# Mutational analysis of a nanobody designed against an ACT domain-containing protein

The target was an ACT domain-containing protein from Desulfobacterales.

Target sequence: MNSTFFRGAWPYAVLDPGEKLPLWAGPAVLLSVTRTQAETTVVCQEENVPAGITCNRSWRCLRVGGVLDFSQTGILSSLTAPLAEEGIPVYVLSTFSTDLILIKEKDLFLAMLALTRSGNRVFSENGQEWLP

Starting nanobody, numbered sequentially along the chain: QVQLVESGGGLVQAGGSLRLSCAASGFTYGPLGTHWYRQAPGKEREWVAAIDNRYDSGHYADSVKGRFTISRDNAKNTVYLQMNSLKPEDTAVYYCNVLSLDEYYELANYWGQGTQVTVSS

Folding the sequences together gives this model.
Amino acid sequence: MNSTFFRGAWPYAVLDPGEKLPLWAGPAVLLSVTRTQAETTVVCQEENVPAGITCNRSWRCLRVGGVLDFSQTGILSSLTAPLAEEGIPVYVLSTFSTDLILIKEKDLFLAMLALTRSGNRVFSENGQEWLP
Amino acid sequence: QVQLVESGGGLVQAGGSLRLSCAASGFTYGPLGTHWYRQAPGKEREWVAAIDNRYDSGHYADSVKGRFTISRDNAKNTVYLQMNSLKPEDTAVYYCNVLSLDEYYELANYWGQGTQVTVSS
């Protein structure tokens, strides 16, 4: 599977469940807001997050290549299974056409090793492929 | 100006040992990890070993597991490949490859020039 890392870092910021969405979250190349009864989670560009906000920083974002059809199976697991075997925590965000896999920057080397050795191809945002 | 310098290659008899070095400098954010690859004449490049610079965990191809050990010296910014019980099929040019973040905070990898390892029977 061909996949591309976005430039930059993407924090997971946590807000109280009823809190208004903050203006600092946008504008962004990637903005994700997930709200449950327990919390509101915001993923945005790391430089947007103010000091004092509870967040888990330094996630890098891997976009699954191509346009995914809702009827396709096993695509995400073909990427996440090698990562899990190496004990690499991931966070997954799904869009209409693809999946985004977030991996801690500290795990990037091992993640890229695991992905490429399992037959996946990984690219930088400028199109440079990482070797197997 | 990232620079990688491999050294330690040479001629050795089967069953012998060599230690390769990959000295790295010039990184903006420091290296994330290092691979060793090898390429014998007329063959495709083969992954050999890797070490994650943050966790010091070594990973190996099946063909070298138990014989080769990858390690890191943070003070010298140098990665080593200790090669024991060498076989003629280990003959190749060995390359280091370093993964890092460049000054634009993008993933980049860098290659050394290679060092020749020749194992005679």

All structures and binding outcomes described here were computed, and none was measured.

## Ala108 to Met

Binder Ala108, in CDR3, only grazed target Trp130. Once Met was in place, the binder was predicted to bind about as before, and the parent sequence was retained. Met108 found no stable partner, suggesting that a longer side chain had little to offer here. Elsewhere, binder Leu32 gained contact with target Phe109, and binder Tyr105 lost its hydrogen bond to target Glu105.

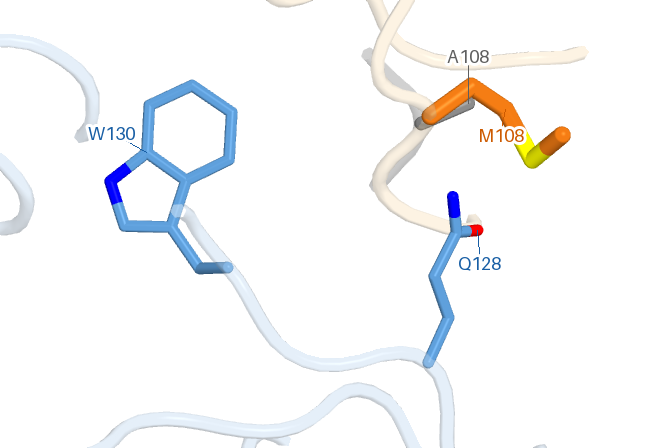
Ala108 to Met beside target Gln128 and Trp130, with the old side chain gray, the new one orange and target residues blue. The close-ups each come from a single predicted structure, whose polar contacts are dashed; the discussion ignores those that don't recur across predictions.

## Gly33 to Arg and Leu107 to Val

Binder Gly33 (CDR1) lightly touched target Phe109, while Leu107 (CDR3) rested against target Phe5, Leu108 and Trp130. With both mutations, predicted binding came out far weaker than for the parent sequence. No reliable pose was obtained. Arginine may have crowded Phe109, or valine may have underfilled a hydrophobic site.

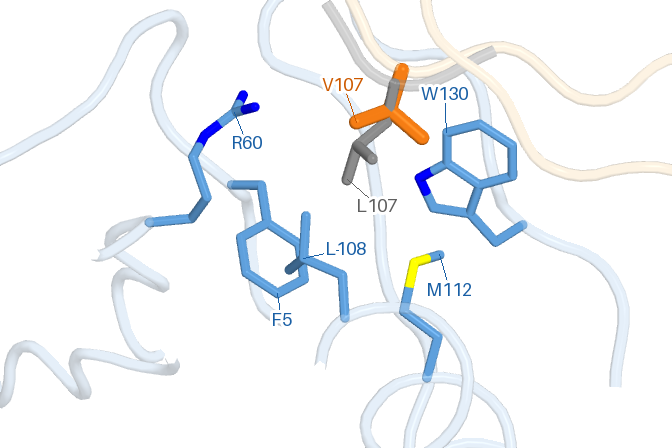
Leu107 to Val, superimposed on the parent pose, with target Phe5, Leu108, Met112 and Trp130.

## Leu32 to Tyr and Leu107 to Tyr

Binder Leu32 (CDR1) and Leu107 both contacted target Leu108. Under the double mutation, predicted affinity moved downward. The mutant could not be placed with confidence, but a bulkier, more polar ring at either position may have fitted this nonpolar surface poorly.

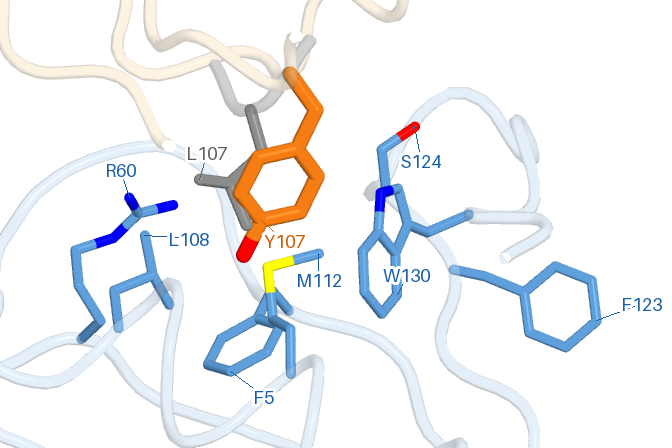
Leu107 to Tyr among target Phe5, Leu108, Met112, Phe123 and Trp130.

## Asp52 to Val and Leu107 to Ala

Binder Asp52 (CDR2) lay against target Phe109, and Leu107 occupied the patch around target Phe5 and Trp130. The computed effect on affinity was detrimental. The binding geometry was uncertain. Alanine probably sacrificed hydrophobic packing, although the loss of Asp52 could also have been responsible.

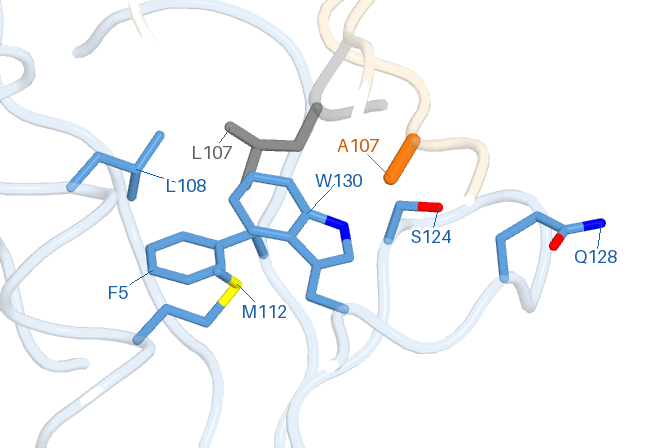
Leu107 to Ala with target Phe5, Leu108, Met112 and Trp130.

## Ala108 to Gly

This mutation removed the binder methyl group at a position in marginal contact with target Trp130. Introduced alone, it was a predicted setback for binding, and no dependable pose emerged. Because methionine had been tolerated, added flexibility in CDR3 seemed a likelier cause than a lost contact.

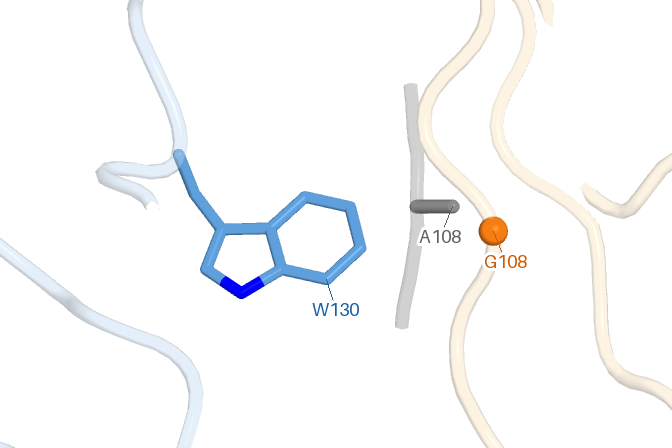
Ala108 to Gly next to target Trp130.

## Asp52 to Asn and Glu106 to Met

Binder Asp52 touched target Phe109. Binder Glu106 (CDR3) lay against target Arg7, hydrogen-bonded to Asn126 and sat near the like-charged Glu125. Once both were replaced, the binder was predicted to bind far more loosely. Its contacts could not be assigned, and any relief of charge repulsion was apparently outweighed.

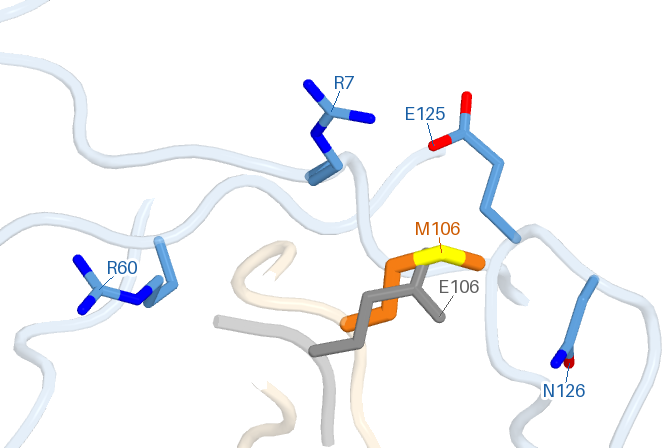
Glu106 to Met with target Arg7, Arg60, Glu125 and Asn126.

## Tyr55 to Glu and Tyr105 to Trp

Binder Tyr55 (CDR2) hydrogen-bonded to target Lys106 and Asp107. Binder Tyr105 (CDR3) touched target Gly8 and hydrogen-bonded to Glu105 and, through its own backbone, to Arg60. With these mutations, modelled binding came out much weaker than for the parent sequence. The pose was unresolved. Glutamate may have repelled target Asp107, or tryptophan may have been too large.

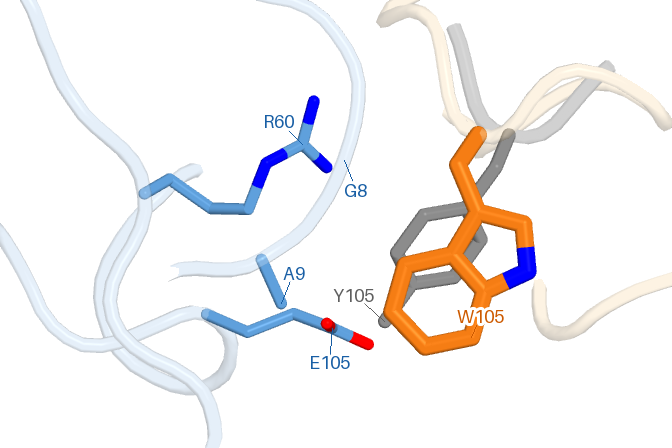
Tyr105 to Trp with target Gly8, Ala9, Arg60 and Glu105.

## Asn109 to Trp

Binder Asn109 (CDR3) rested on target Trp130. Under this mutation, predicted affinity scarcely moved, and the parent sequence was kept. The new ring reached target Gln128 and Glu129 as well as Trp130, but binder framework Tyr37 lost its hydrogen bond to the backbone of target Pro132. The gain and loss may have cancelled.

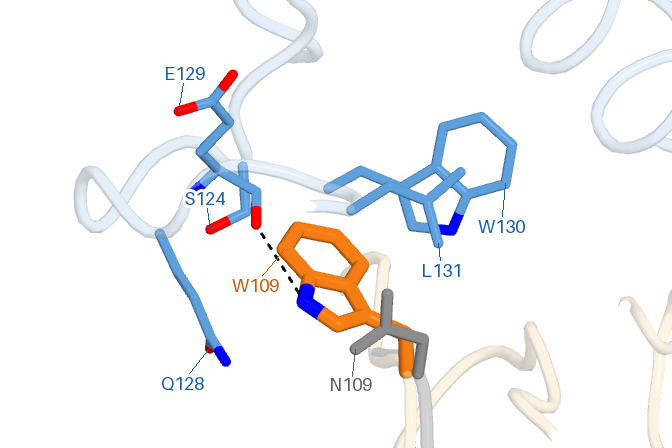
Asn109 to Trp with target Gln128, Glu129, Trp130 and Leu131.

## Asp52 to Leu and Tyr105 to Asp

Binder Asp52 contacted target Phe109, and binder Tyr105 engaged target Gly8, Arg60 and Glu105. The predicted effect of the pair on affinity was detrimental. No trustworthy pose was available to explain the loss, which could not be assigned to either mutation alone.

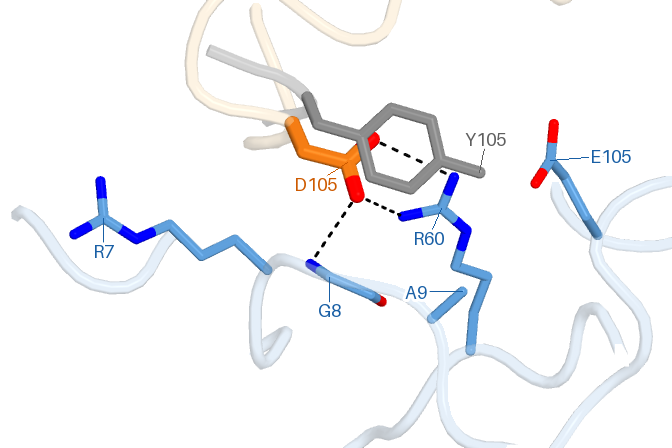
Tyr105 to Asp with target Arg7, Gly8, Arg60 and Glu105.

## Gly33 to Leu and Tyr104 to Arg

Binder Gly33 bordered target Phe109, and the backbone of binder Tyr104 (CDR3) hydrogen-bonded to target Arg7. Introduced together, the mutations were a large setback for predicted binding. The complex was not confidently modelled. Position 33 may have lacked room for a large side chain, and Arg104 may have been repelled by target Arg7.

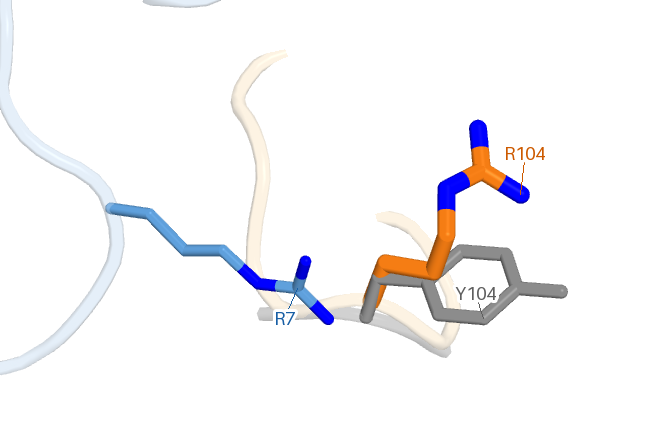
Tyr104 to Arg, superimposed on the parent pose, beside target Arg7.

## Asp52 to Met and Tyr55 to Gln

In the binder's CDR2, Asp52 met target Phe109 and Tyr55 bonded to target Lys106 and Asp107. Once both mutations were made, the binder was expected to hold the target far more loosely. No clear pose resulted. Loss of the aromatic ring or a change in loop shape could have contributed.

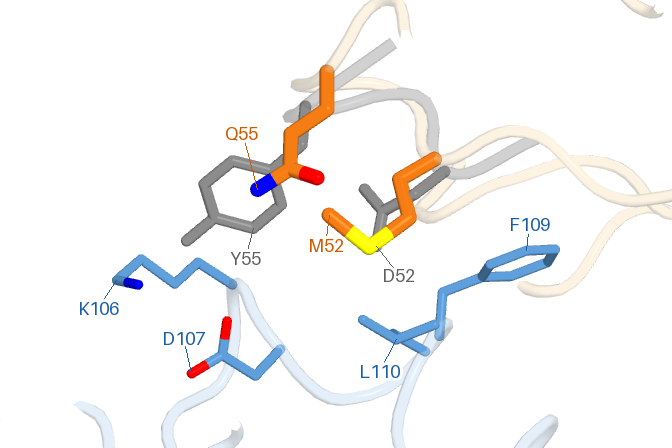
Asp52 to Met and Tyr55 to Gln with target Lys106, Asp107, Phe109 and Leu110.

## Ile51 to Tyr and Glu106 to Gln

Binder Ile51 (CDR2) hardly reached target Phe109, while Glu106 lay among target Arg7, Glu125 and Asn126. With this pair, computed binding came out about equal to that of the parent sequence, which was retained. Tyr51 remained peripheral, and binder Ala50 lost contact with target Leu113. Gln106 stayed against Arg7 but shed both the Asn126 hydrogen bond and the repulsion from Glu125, plausibly an even trade.

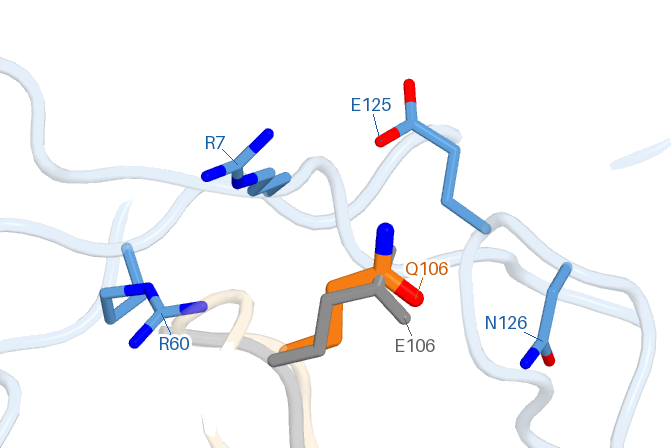
Glu106 to Gln with target Arg7, Arg60, Glu125 and Asn126.

## Leu99 to Val

Binder Leu99 (CDR3) contacted target Phe109 and Trp130. Under this mutation, predicted affinity moved upward, and the mutant became the parent sequence. Val99 kept only the Phe109 contact, so the contacts did not explain the gain.

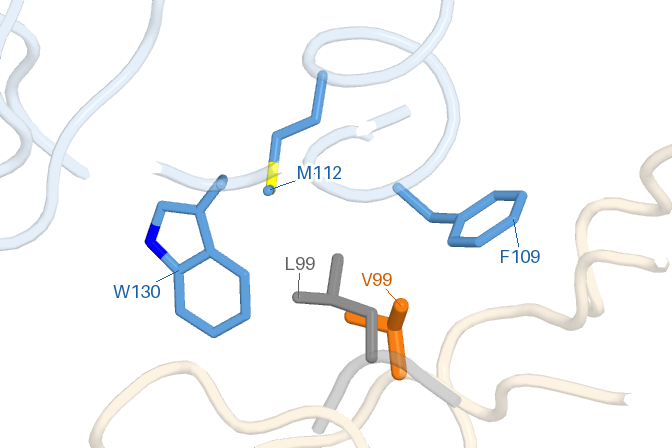
Leu99 to Val with target Phe109, Met112 and Trp130.

## Val99 to Met and Tyr104 to Asp

Binder Val99 touched target Phe109, and Tyr104 now had no persistent target contact. The predicted effect on affinity was beneficial, and both mutations were carried forward. Met99 spanned target Phe109, Met112 and Trp130, while the Asp104 backbone hydrogen-bonded to target Arg7. Flexible methionine may have filled the hydrophobic site better, and an acid may have suited the nearby arginine, but their contributions were not separated.

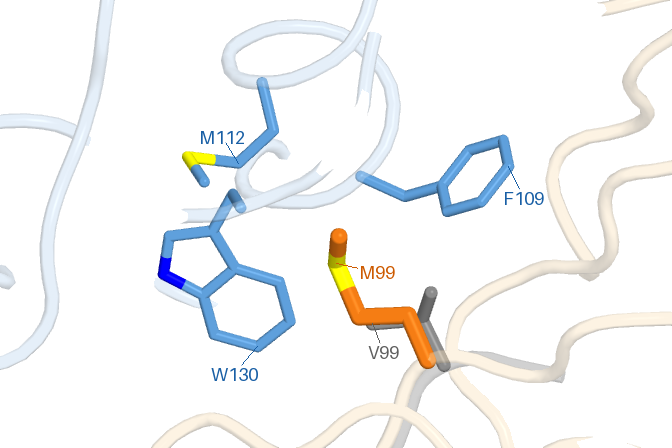
Val99 to Met with target Phe109, Met112 and Trp130.

## Ala50 to Ile and Asp52 to Leu

Binder Ala50 (CDR2) sat against target Phe109 and Leu113, and Asp52 against target Phe109 and Leu110. Introduced into this binder, the pair was a major setback for modelled binding. Placement of the mutant was uncertain. Although hydrophobic like the helix face opposite, the larger side chains may not have fitted against it.

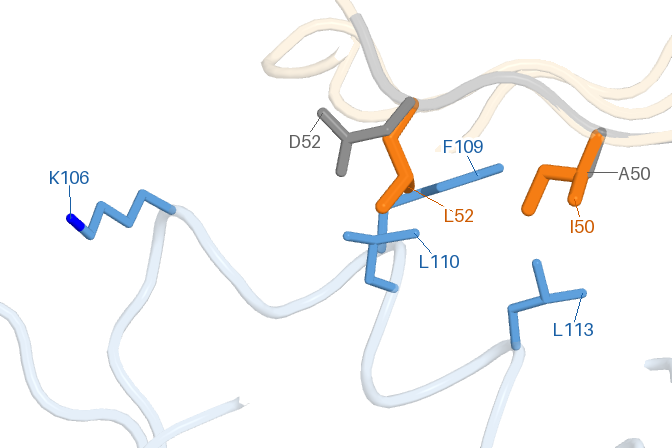
Ala50 to Ile and Asp52 to Leu, superimposed on the parent pose, with target Lys106, Phe109, Leu110 and Leu113.

## Asp52 to Tyr and Tyr105 to His

Binder Asp52 contacted target Phe109 and Leu110, and Tyr105 lay against target Gly8, Arg60 and Glu105. Once these were exchanged, the binder was predicted to bind much more loosely. No contacts could be established. Tyrosine may have crowded the target helix, or histidine may have failed to replace the interactions of Tyr105.

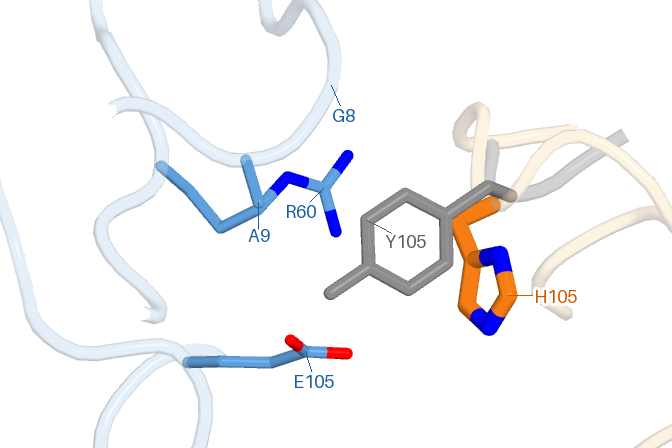
Tyr105 to His with target Gly8, Ala9, Arg60 and Glu105.

## Arg54 to Ser and Tyr105 to Asp

Binder Arg54 (CDR2) formed a salt bridge with target Asp107 and hydrogen-bonded to the backbone of target Lys106, close to that lysine's positive charge. Binder Tyr105 touched target Gly8, Arg60 and Glu105. With both mutations, predicted binding came out stronger than for the parent sequence, and both were kept.

Ser54 preserved the packing and hydrogen bond with Lys106, giving up the salt bridge along with the repulsion. Asp105 formed a salt bridge with target Arg60 and a hydrogen bond to the Gly8 backbone. Binder Tyr55 also regained its bond to target Asp107, and binder Leu101 reached target Phe5. Better charge matching probably helped, though neither mutation was tested alone. The earlier loss with Asp105 may therefore have reflected the accompanying Leu52 or the different parent sequence.

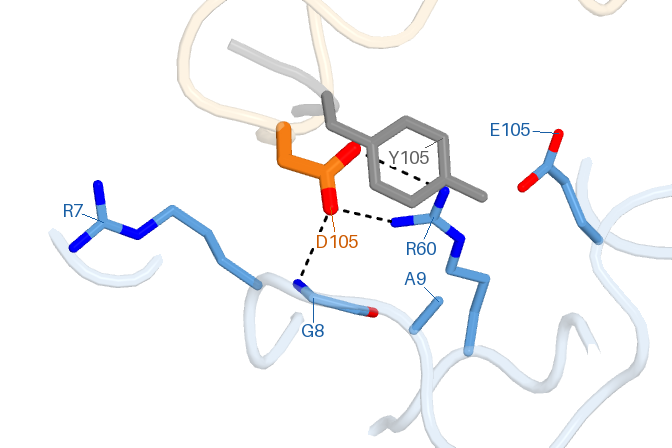
Tyr105 to Asp with target Arg7, Gly8, Ala9, Arg60 and Glu105.

## Arg54 to Ser, Leu99 to Met, Tyr104 to Asp and Tyr105 to Asp combined

The best design carried these four mutations and was predicted to bind far better than the starting nanobody, with moderate confidence in its interface.

Final sequence: QVQLVESGGGLVQAGGSLRLSCAASGFTYGPLGTHWYRQAPGKEREWVAAIDNSYDSGHYADSVKGRFTISRDNAKNTVYLQMNSLKPEDTAVYYCNVMSLDEDDELANYWGQGTQVTVSS

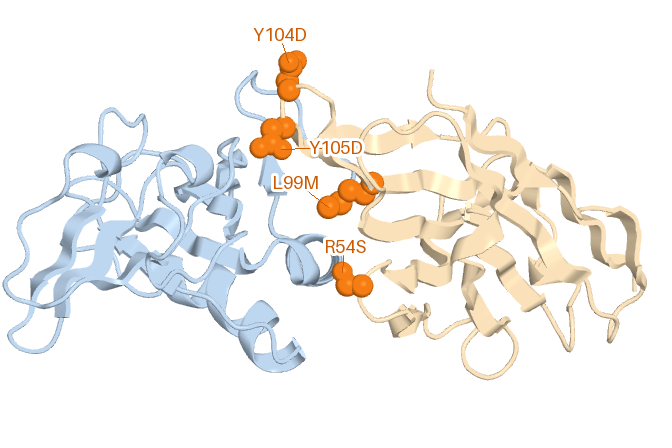
The final complex, with the target pale blue, the binder pale orange and side chains that differ from the start as orange spheres.

The predictions favored hydrophobic coverage of the target helix bearing Leu108, Phe109, Leu110, Met112 and Leu113, together with neighboring Phe5 and Trp130. Binder Met99 and Leu107 supplied aliphatic packing, supported by His35, Trp47, Ala50, Asp52 and His59 along the helix. Size alone did not govern binder position 99, since valine also outperformed leucine.

Around this core, the predictions favored matched polar groups on the binder: an acid at 105 facing target Arg60, a small neutral residue at 54 beside target Lys106, and Tyr55 bonding to target Asp107. Binder Asp104 was carried along but had no steady contact in the final model.

The predictions disfavored glycine at binder position 108. They also disfavored every mutant that enlarged binder Gly33 or replaced Asp52, Tyr55 or Leu107, although each of those warnings rested on paired mutations.